The target is a putative MarR family transcriptional regulator.

Target sequence: MSDAPETAPSPPPSTPPAPSPPSAPSTPPPPEPPATARDGRLSYAVFQLARAHRARAAAMLRTMNLHPGQELLLMQLFDRDGQTQAELLERVGLDHSTVSKSLRRMQESGLLTREPAAHDRRVMVVSLTDAGRALQEPIAEMWRTLERISVRDLAPDQVEAFTAWAYVVERSVREDGR

Starting binder: LSDDALYDIWLAVLEYNRYDAAHDIDDPTDEQIIAALLSPEMSPFTRSIREKVLADPEYREVLLDWAR

Modelled complex:
């Protein structure tokens, strides 16, 4: 004597949940954007966020005697030393003139060397000195400090969701019109 | 120097680097950097920022250090 198992019909498909919605921050509401940006509130908030983050990073870099952008080049070399200037230019978001000046300045400061490649003397290979390598931990601490400041009023799940949303927005902007 | 000042200085440096590349400037003097930042060839949208950075001696020194 077996009853047919009680099988409830599957609930109808639900809309997949959006990334976990954050709890509203306990801070004051965000200021209104200028009137011309009123219909672009997200875009204006992204601009203000990037400005604040970049400015704070610049302040910390200055205490290390680094210019903005130099840390980006060093970070590439920390992961893989001995890259060409062309490889560095391809991986950082700086124009050629800024990359060239930054590398020259860092060489003059003793943070890196530039040598012609053995197989092609027109190709310059960039390598860290001991002084340049010593900046790895201070720069990593800069990122940890910036993270602590940025997430101060956010819960861990809010941090995770915001990070995912930031990548979605970045991809949408990069891929528009392709 | 405030965080906002450092950001403004960096924007001015990026404007200068584009000007420098467009004019094939090598090893610029401080006077060349200042003259370029005052040039009407540069974007009018950054003019007030560039003028503010040049007007304050402390901001100007950081700008020149970063632009060389």
């Amino acid at each position: 004597m077996s009853d047919a198992p009680e099988t409830a019909p599957s609930p109808p498909p639900s809309t997949p949940p959006a990334p976990s919605p954050p709890s509203a921050p306990s801070t004051p509401p965000p200021p209104e954007p200028p009137a011309t940006a009123r219909d672009g509130r997200l875009s204006y908030a992204v601009f203000q966020l990037a400005r604040a983050h970049r400015a704070r990073a610049a302040a910390m870099l200055r205490t290390m005697n680094l210019h903005p952008g130099q840390e980006l080049l060093l970070m590439q070399l920390f992961d893989r030393d001995g890259q060409t200037q062309a490889e560095l230019l391809e991986r950082v978001g700086l124009d050629h003139s800024t990359v060239s000046k930054s590398l020259r300045r860092m060489q003059e400061s003793g943070l890196l060397t530039r040598e012609p490649a053995a197989h092609d003397r027109r190709v310059m290979v960039v390598s860290l000195t001991d002084a340049g390598r010593a900046l790895q931990e201070p720069i990593a601490e800069m990122w940890r400090t910036l993270e602590r400041i940025s997430v101060r009023d956010l819960a861990p799940d809010q941090v995770e969701a915001f990070t995912a949303w930031a990548y979605v927005v970045e991809r949408s902007v990069r891929e528009d019109g392709r | 120097l405030s965080d906002d000042a450092l950001y403004d200085i960096w924007l001015a440096v990026l404007e200068y680097n584009r000007y420098d590349a467009a004019h094939d400037i090598d090893d610029p003097t401080d006077e060349q950097i200042i003259a370029a930042l005052l040039s009407p060839e540069m974007s009018p949208f950054t003019r007030s920022i560039r003028e503010k950075v040049l007007a304050d001696p402390e901001y100007r020194e950081v700008l020149l250090d970063w632009a060389r």

All structures and effects described here are predicted, not measured, and real binding may differ.

With binder Asp8 to Gln, predicted binding comes out about equal to that of the starting design. Asp8, in the first helix, forms a salt bridge with target Arg51, whereas the neutral Gln finds no lasting partner. Binder Arg68 also loses a backbone hydrogen bond to target Arg104. Both contacts seem dispensable here, and the starting design remains the incumbent.

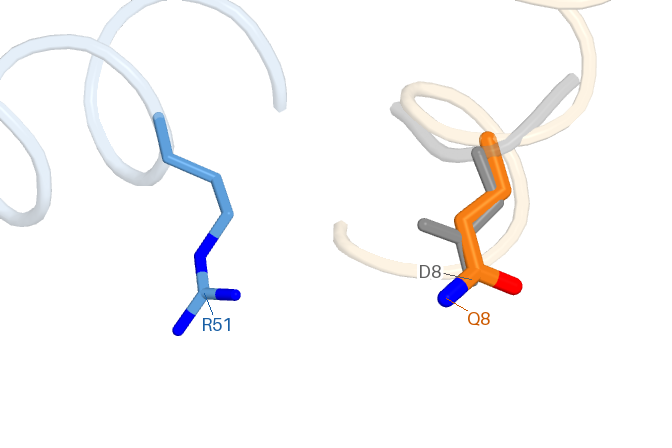
Binder Asp8 to Gln beside target Arg51, with the old side chain gray, the new one orange and target residues blue. Each close-up shows one of several predicted models, with close polar atoms joined by dashes; some don't hold up in repeat predictions, and the text doesn't count them.

Model output for Asp8 to His, Asp65 to Asn and Trp66 to Tyr: greatly impaired binding. In the incumbent's fourth helix, Asp65 pairs with target Arg105 and Trp66 rests against target His67 and Pro68. The candidate cannot be placed reliably, so its contacts are unknown. Removing two acids that face arginines may be costly, but no single replacement can be blamed. None is kept.

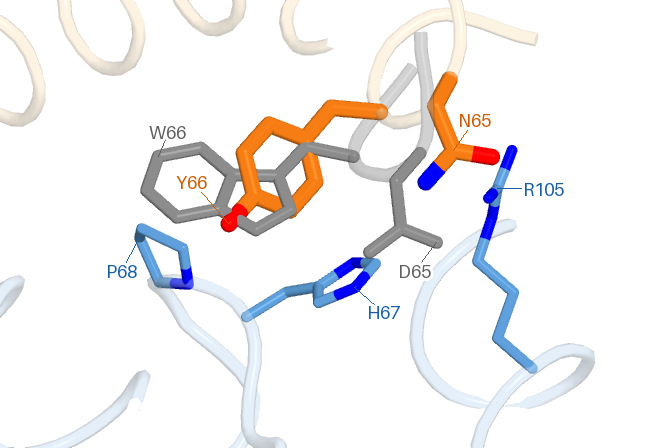
Binder Trp66 to Tyr and Asp65 to Asn, with target His67, Pro68 and Arg105.

From what the model says, Trp66 to Gln likely has no appreciable effect on binding. The smaller, polar Gln still meets target His67 but gives up Pro68, suggesting that the indole ring adds little in this design. The incumbent stands.

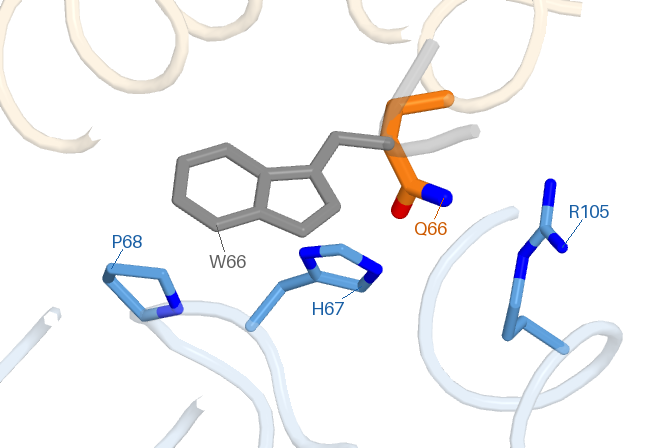
Binder Trp66 to Gln, with target His67, Pro68 and Arg105.

Applied to this binder, Tyr7 to Asp with Leu63 to Phe is predicted to be highly beneficial for binding. Tyr7 lies against target Arg51, Arg54 and Ala55, while Asp7 forms salt bridges with both arginines. Elsewhere, binder Asp4 gains contact with target Arg51, binder Asp65 hydrogen-bonds to target His67, and binder Trp66 reaches target Arg62. Position 63 has no consistent target contact before or after, so charge pairing is the likelier cause, though it is not tested alone. This candidate becomes the incumbent.

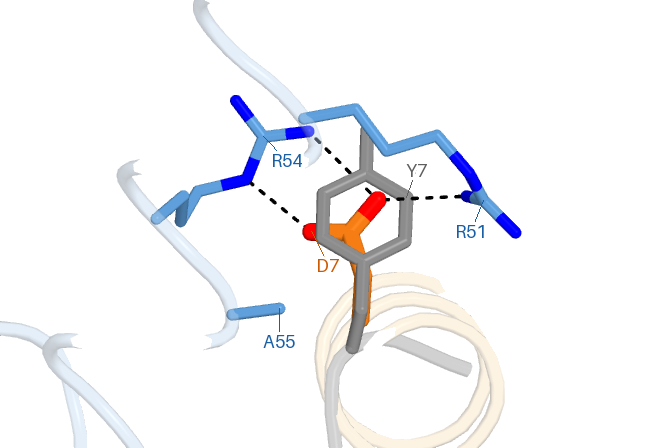
Binder Tyr7 to Asp, with target Arg51, Arg54 and Ala55.

When Trp66 to Tyr is assessed, the modelled binder performs like the incumbent. Trp66 now touches target Ala58, Arg62, His67 and Pro68, and Tyr keeps only the last two. An aromatic ring of this kind against the target loop may be sufficient. Trp stays.

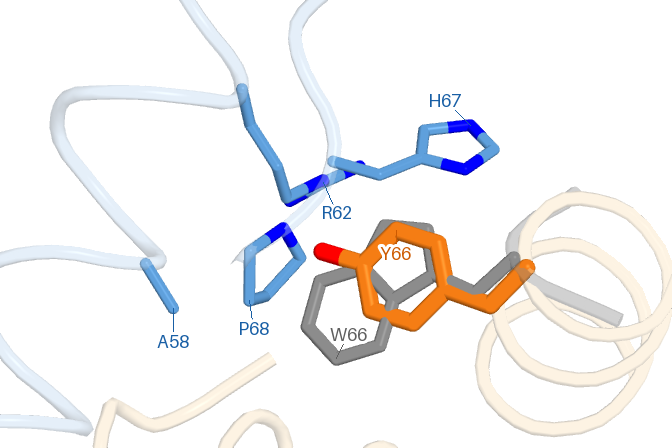
Binder Trp66 to Tyr, with target Ala58, Arg62, His67 and Pro68.

With Trp66 to Gln, now in the design carrying Asp7 and Phe63, predicted binding comes out far weaker than for the incumbent. Gln holds only target His67, losing Ala58, Arg62 and the Pro68 contact that Tyr preserves. The same replacement is neutral in the starting design, so the revised interface appears to depend more on a ring here. It is not adopted.

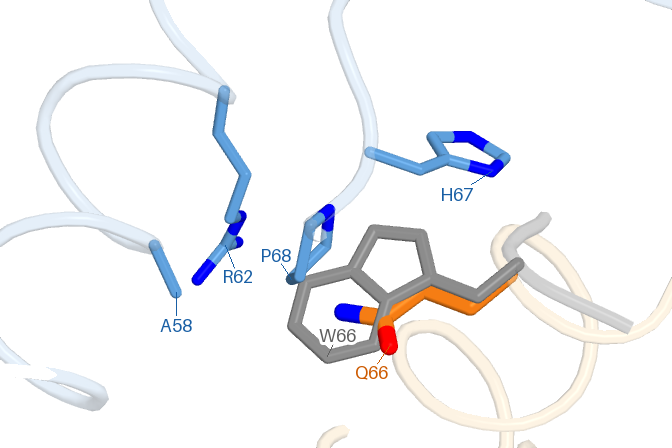
Binder Trp66 to Gln, with target Ala58, Arg62, His67 and Pro68.

Model output for Asp65 to Leu and Arg68 to Tyr: severely impaired binding. Binder Asp65 hydrogen-bonds to target His67 and holds target Arg105 through a salt bridge and a backbone hydrogen bond, while the binder's terminal Arg68 only grazes the surface. No dependable bound structure emerges for the candidate. Leu cannot reproduce the carboxylate's interactions, which may explain the drop, although Tyr68 could contribute. Both are discarded.

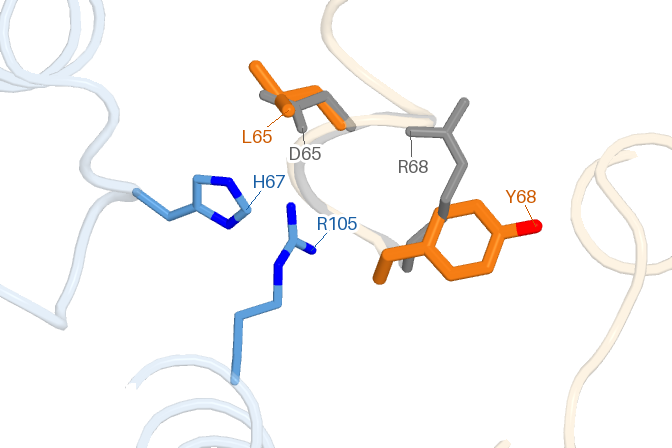
Binder Arg68 to Tyr and Asp65 to Leu, laid onto the earlier design's pose, with target His67 and Arg105.

From what the model says, combining Asp7 to Leu, Leu11 to Ile and Arg18 to Glu likely diminishes binding. Leu7 touches target Arg51 and Ala55 but forfeits the salt bridges, Ile11 stays marginal, and Glu18 brings its negative charge up against target Asp95. Binder Asp4 and Trp66 also lose their packing against target Arg51 and Arg62, respectively. Lost attraction and added repulsion are both plausible causes, and the incumbent is retained.

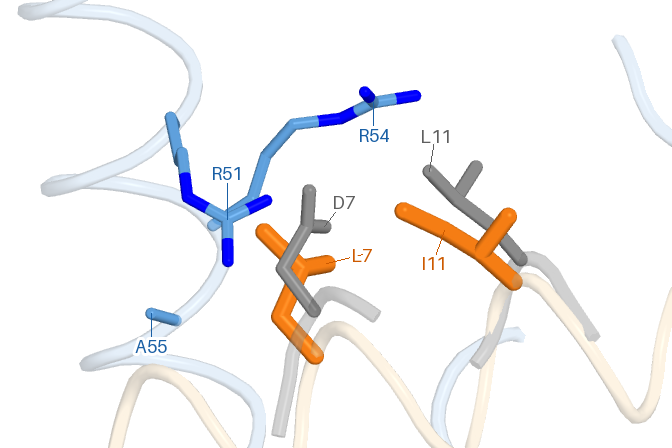
Binder Asp7 to Leu and Leu11 to Ile, with target Arg51, Arg54 and Ala55.

Applied alone, Leu11 to Gln is predicted to be beneficial for binding. Leu11, in the first helix, only brushes target Arg51 and Arg54, and Gln only brushes Arg54. Farther along, binder Asn17 gains packing against target Ser97. A neutral polar group may suit this charged edge better than a hydrocarbon, but the contacts do not clearly explain the gain. Gln11 joins the incumbent.

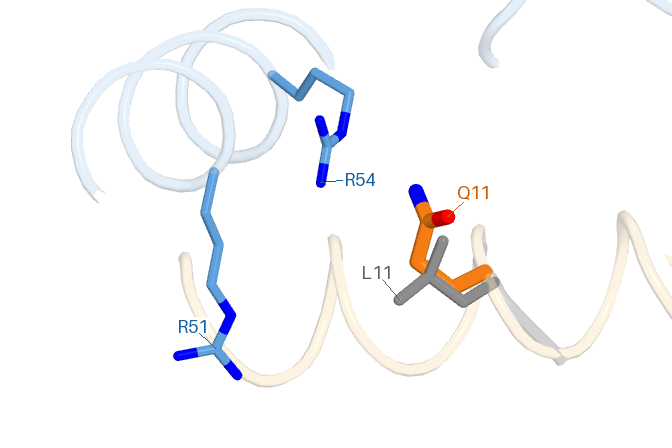
Binder Leu11 to Gln, with target Arg51 and Arg54.

Assessed with Asp7 to Glu, Gln11 to Lys and Arg68 to Lys, the binder is predicted to underperform the incumbent by a wide margin. In the incumbent, Asp7 bridges target Arg51 and Arg54, and Arg68 has backbone hydrogen bonds to target Arg104 and Arg105. The candidate's placement is too uncertain to compare. Lys11 may repel the nearby arginines, or the longer Glu7 may fit poorly. All three replacements are dropped.

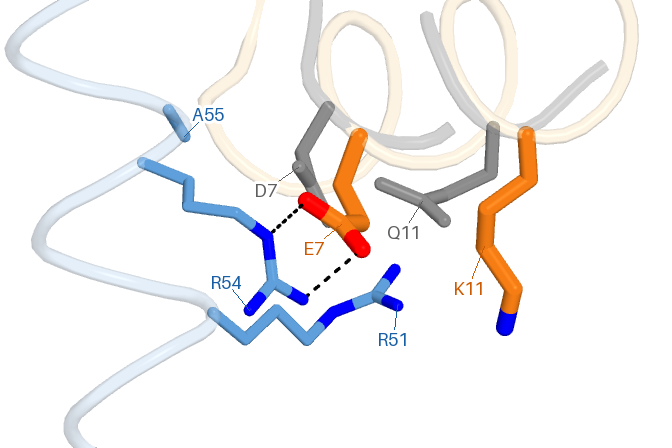
Binder Asp7 to Glu and Gln11 to Lys, with target Arg51, Arg54 and Ala55.

With Asp4 to Tyr, Asp20 to Ser and Arg68 to Ile, computed binding comes out far weaker than for the incumbent. Tyr4 lies against target Arg51, Ala52 and Ala55 but lacks the salt bridge to Arg51. Ser20 reduces a salt bridge with target Lys101 to a hydrogen bond, and Ile68 engages target Lys101 and Ser102 instead of Arg104 and Arg105. The pairing of binder Arg18 with target Asp95 also disappears. New packing apparently cannot make up for the lost charge pairs, and the incumbent holds.

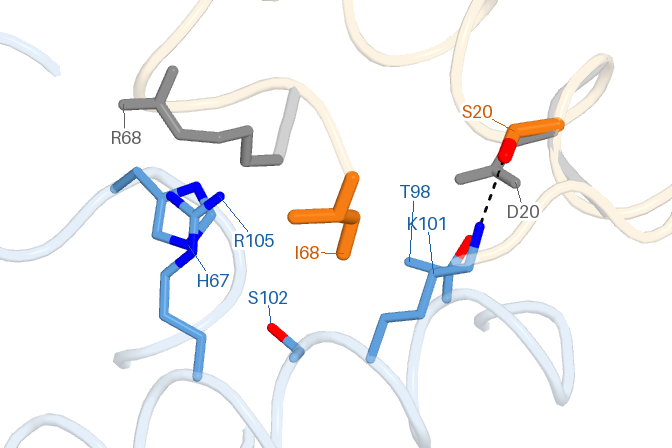
Binder Arg68 to Ile and Asp20 to Ser, with the old binder laid onto the new pose, near target Lys101, Ser102 and Arg105.

Model output for Trp66 to Phe: impaired binding. Phe meets the same target residues, Arg62, His67 and Pro68, so these contacts do not explain the loss. Binder Asp65 gains a backbone hydrogen bond to target His67, while binder Asn17 loses its packing against target Ser97. Since Tyr is tolerated in an earlier incumbent, side-chain size or a polar group on the ring may matter. Trp is kept.

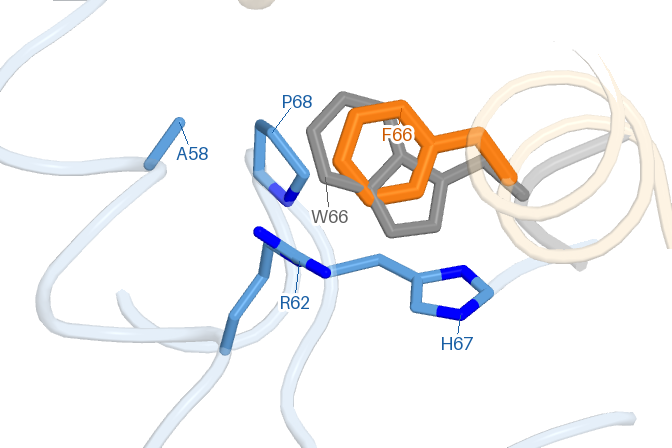
Binder Trp66 to Phe, with target Ala58, Arg62, His67 and Pro68.

From what the model says, the combination of Asp3 to Leu, Pro28 to Gly and Tyr59 to Phe likely leaves binding unchanged. Leu3 stays against target Ala55 and Arg56 without the salt bridge to Arg56, and positions 28 and 59 have no stable partners. Binder Asp4 gains a backbone hydrogen bond to target Arg51, and binder Asp27 pairs with target Arg104 but nears the like-charged Glu108. Gains and losses may cancel, and nothing is carried forward.

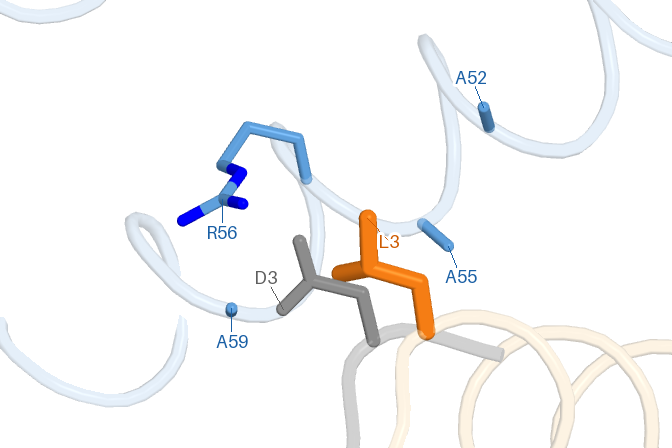
Binder Asp3 to Leu, with target Ala52, Ala55, Arg56 and Ala59.

Applied to this binder, Leu38 to Arg with Ala55 to Glu is predicted to be neutral for binding. These positions, in the binder's second and third helices, have no persistent target contact either way, which probably explains why the new charges matter little. The incumbent is unchanged.

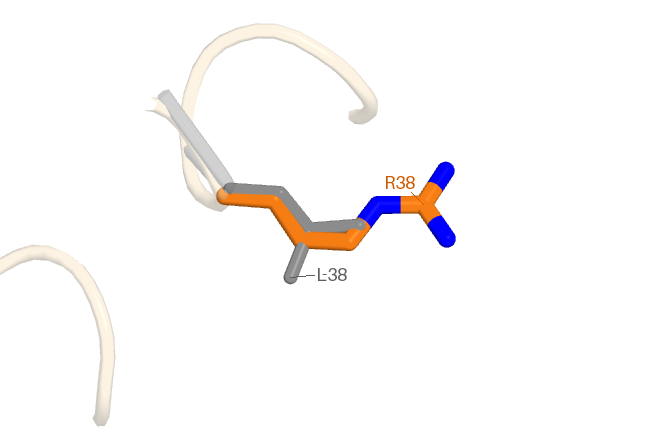
Binder Leu38 to Arg, with no target residue close enough to be drawn.

Assessed with Asp3 to Glu, Arg50 to Tyr and Glu51 to Asp, the modelled binder outperforms the incumbent. Glu3 keeps the contact with target Ala55 and the salt bridge to Arg56, and extends to Ala59. Binder positions 50 and 51, in the third helix, make no regular target contact, and binder Asp7 lets go of target Arg51. The longer reach of Glu3 may help, but indirect effects of the other replacements cannot be excluded. All three are adopted.

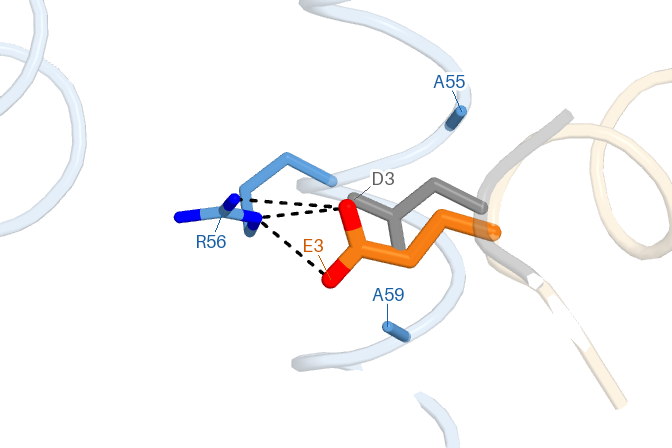
Binder Asp3 to Glu, with target Ala55, Arg56 and Ala59.

This last candidate is the best overall, with a confidently modelled interface and predicted binding far better than at the start. It carries Asp3 to Glu, Tyr7 to Asp, Leu11 to Gln, Arg50 to Tyr, Glu51 to Asp and Leu63 to Phe.

Final binder: LSEDALDDIWQAVLEYNRYDAAHDIDDPTDEQIIAALLSPEMSPFTRSIYDKVLADPEYREVFLDWAR

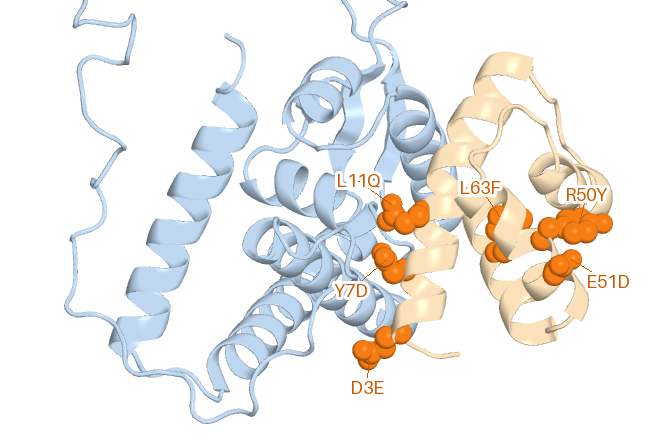
The final complex, with the target pale blue, the binder pale orange and side chains that differ from the start as orange spheres.

The predictions favor a binder that meets this basic surface with acids. Binder Glu3 pairs with target Arg56, Asp4 and Asp8 with target Arg51, Asp7 with target Arg54, Asp20 with target Lys101, and Asp65 with target Arg105. These are probably unequal in value, since the acids at positions 3 and 8 are each removed in candidates that hold level. The target's Asp95 instead appears to suit a base, supplied by binder Arg18.

Among the binder's uncharged positions, the model prefers polar Gln to Leu at 11, and a large aromatic at 66 against target His67 and Pro68, with Tyr matching Trp where tested. Binder Leu6, Trp10 and Leu14 provide further packing, and Asn17 hydrogen-bonds to target Ser97, Thr98 and Lys101, though no candidate varies them.

The predictions argue against stripping several interface acids at once, placing like charges beside target Asp95 or Arg54, and using Phe or Gln at binder position 66 in the improved interface. The warnings about charge are inferred from combined replacements, whereas the one about position 66 rests on single ones.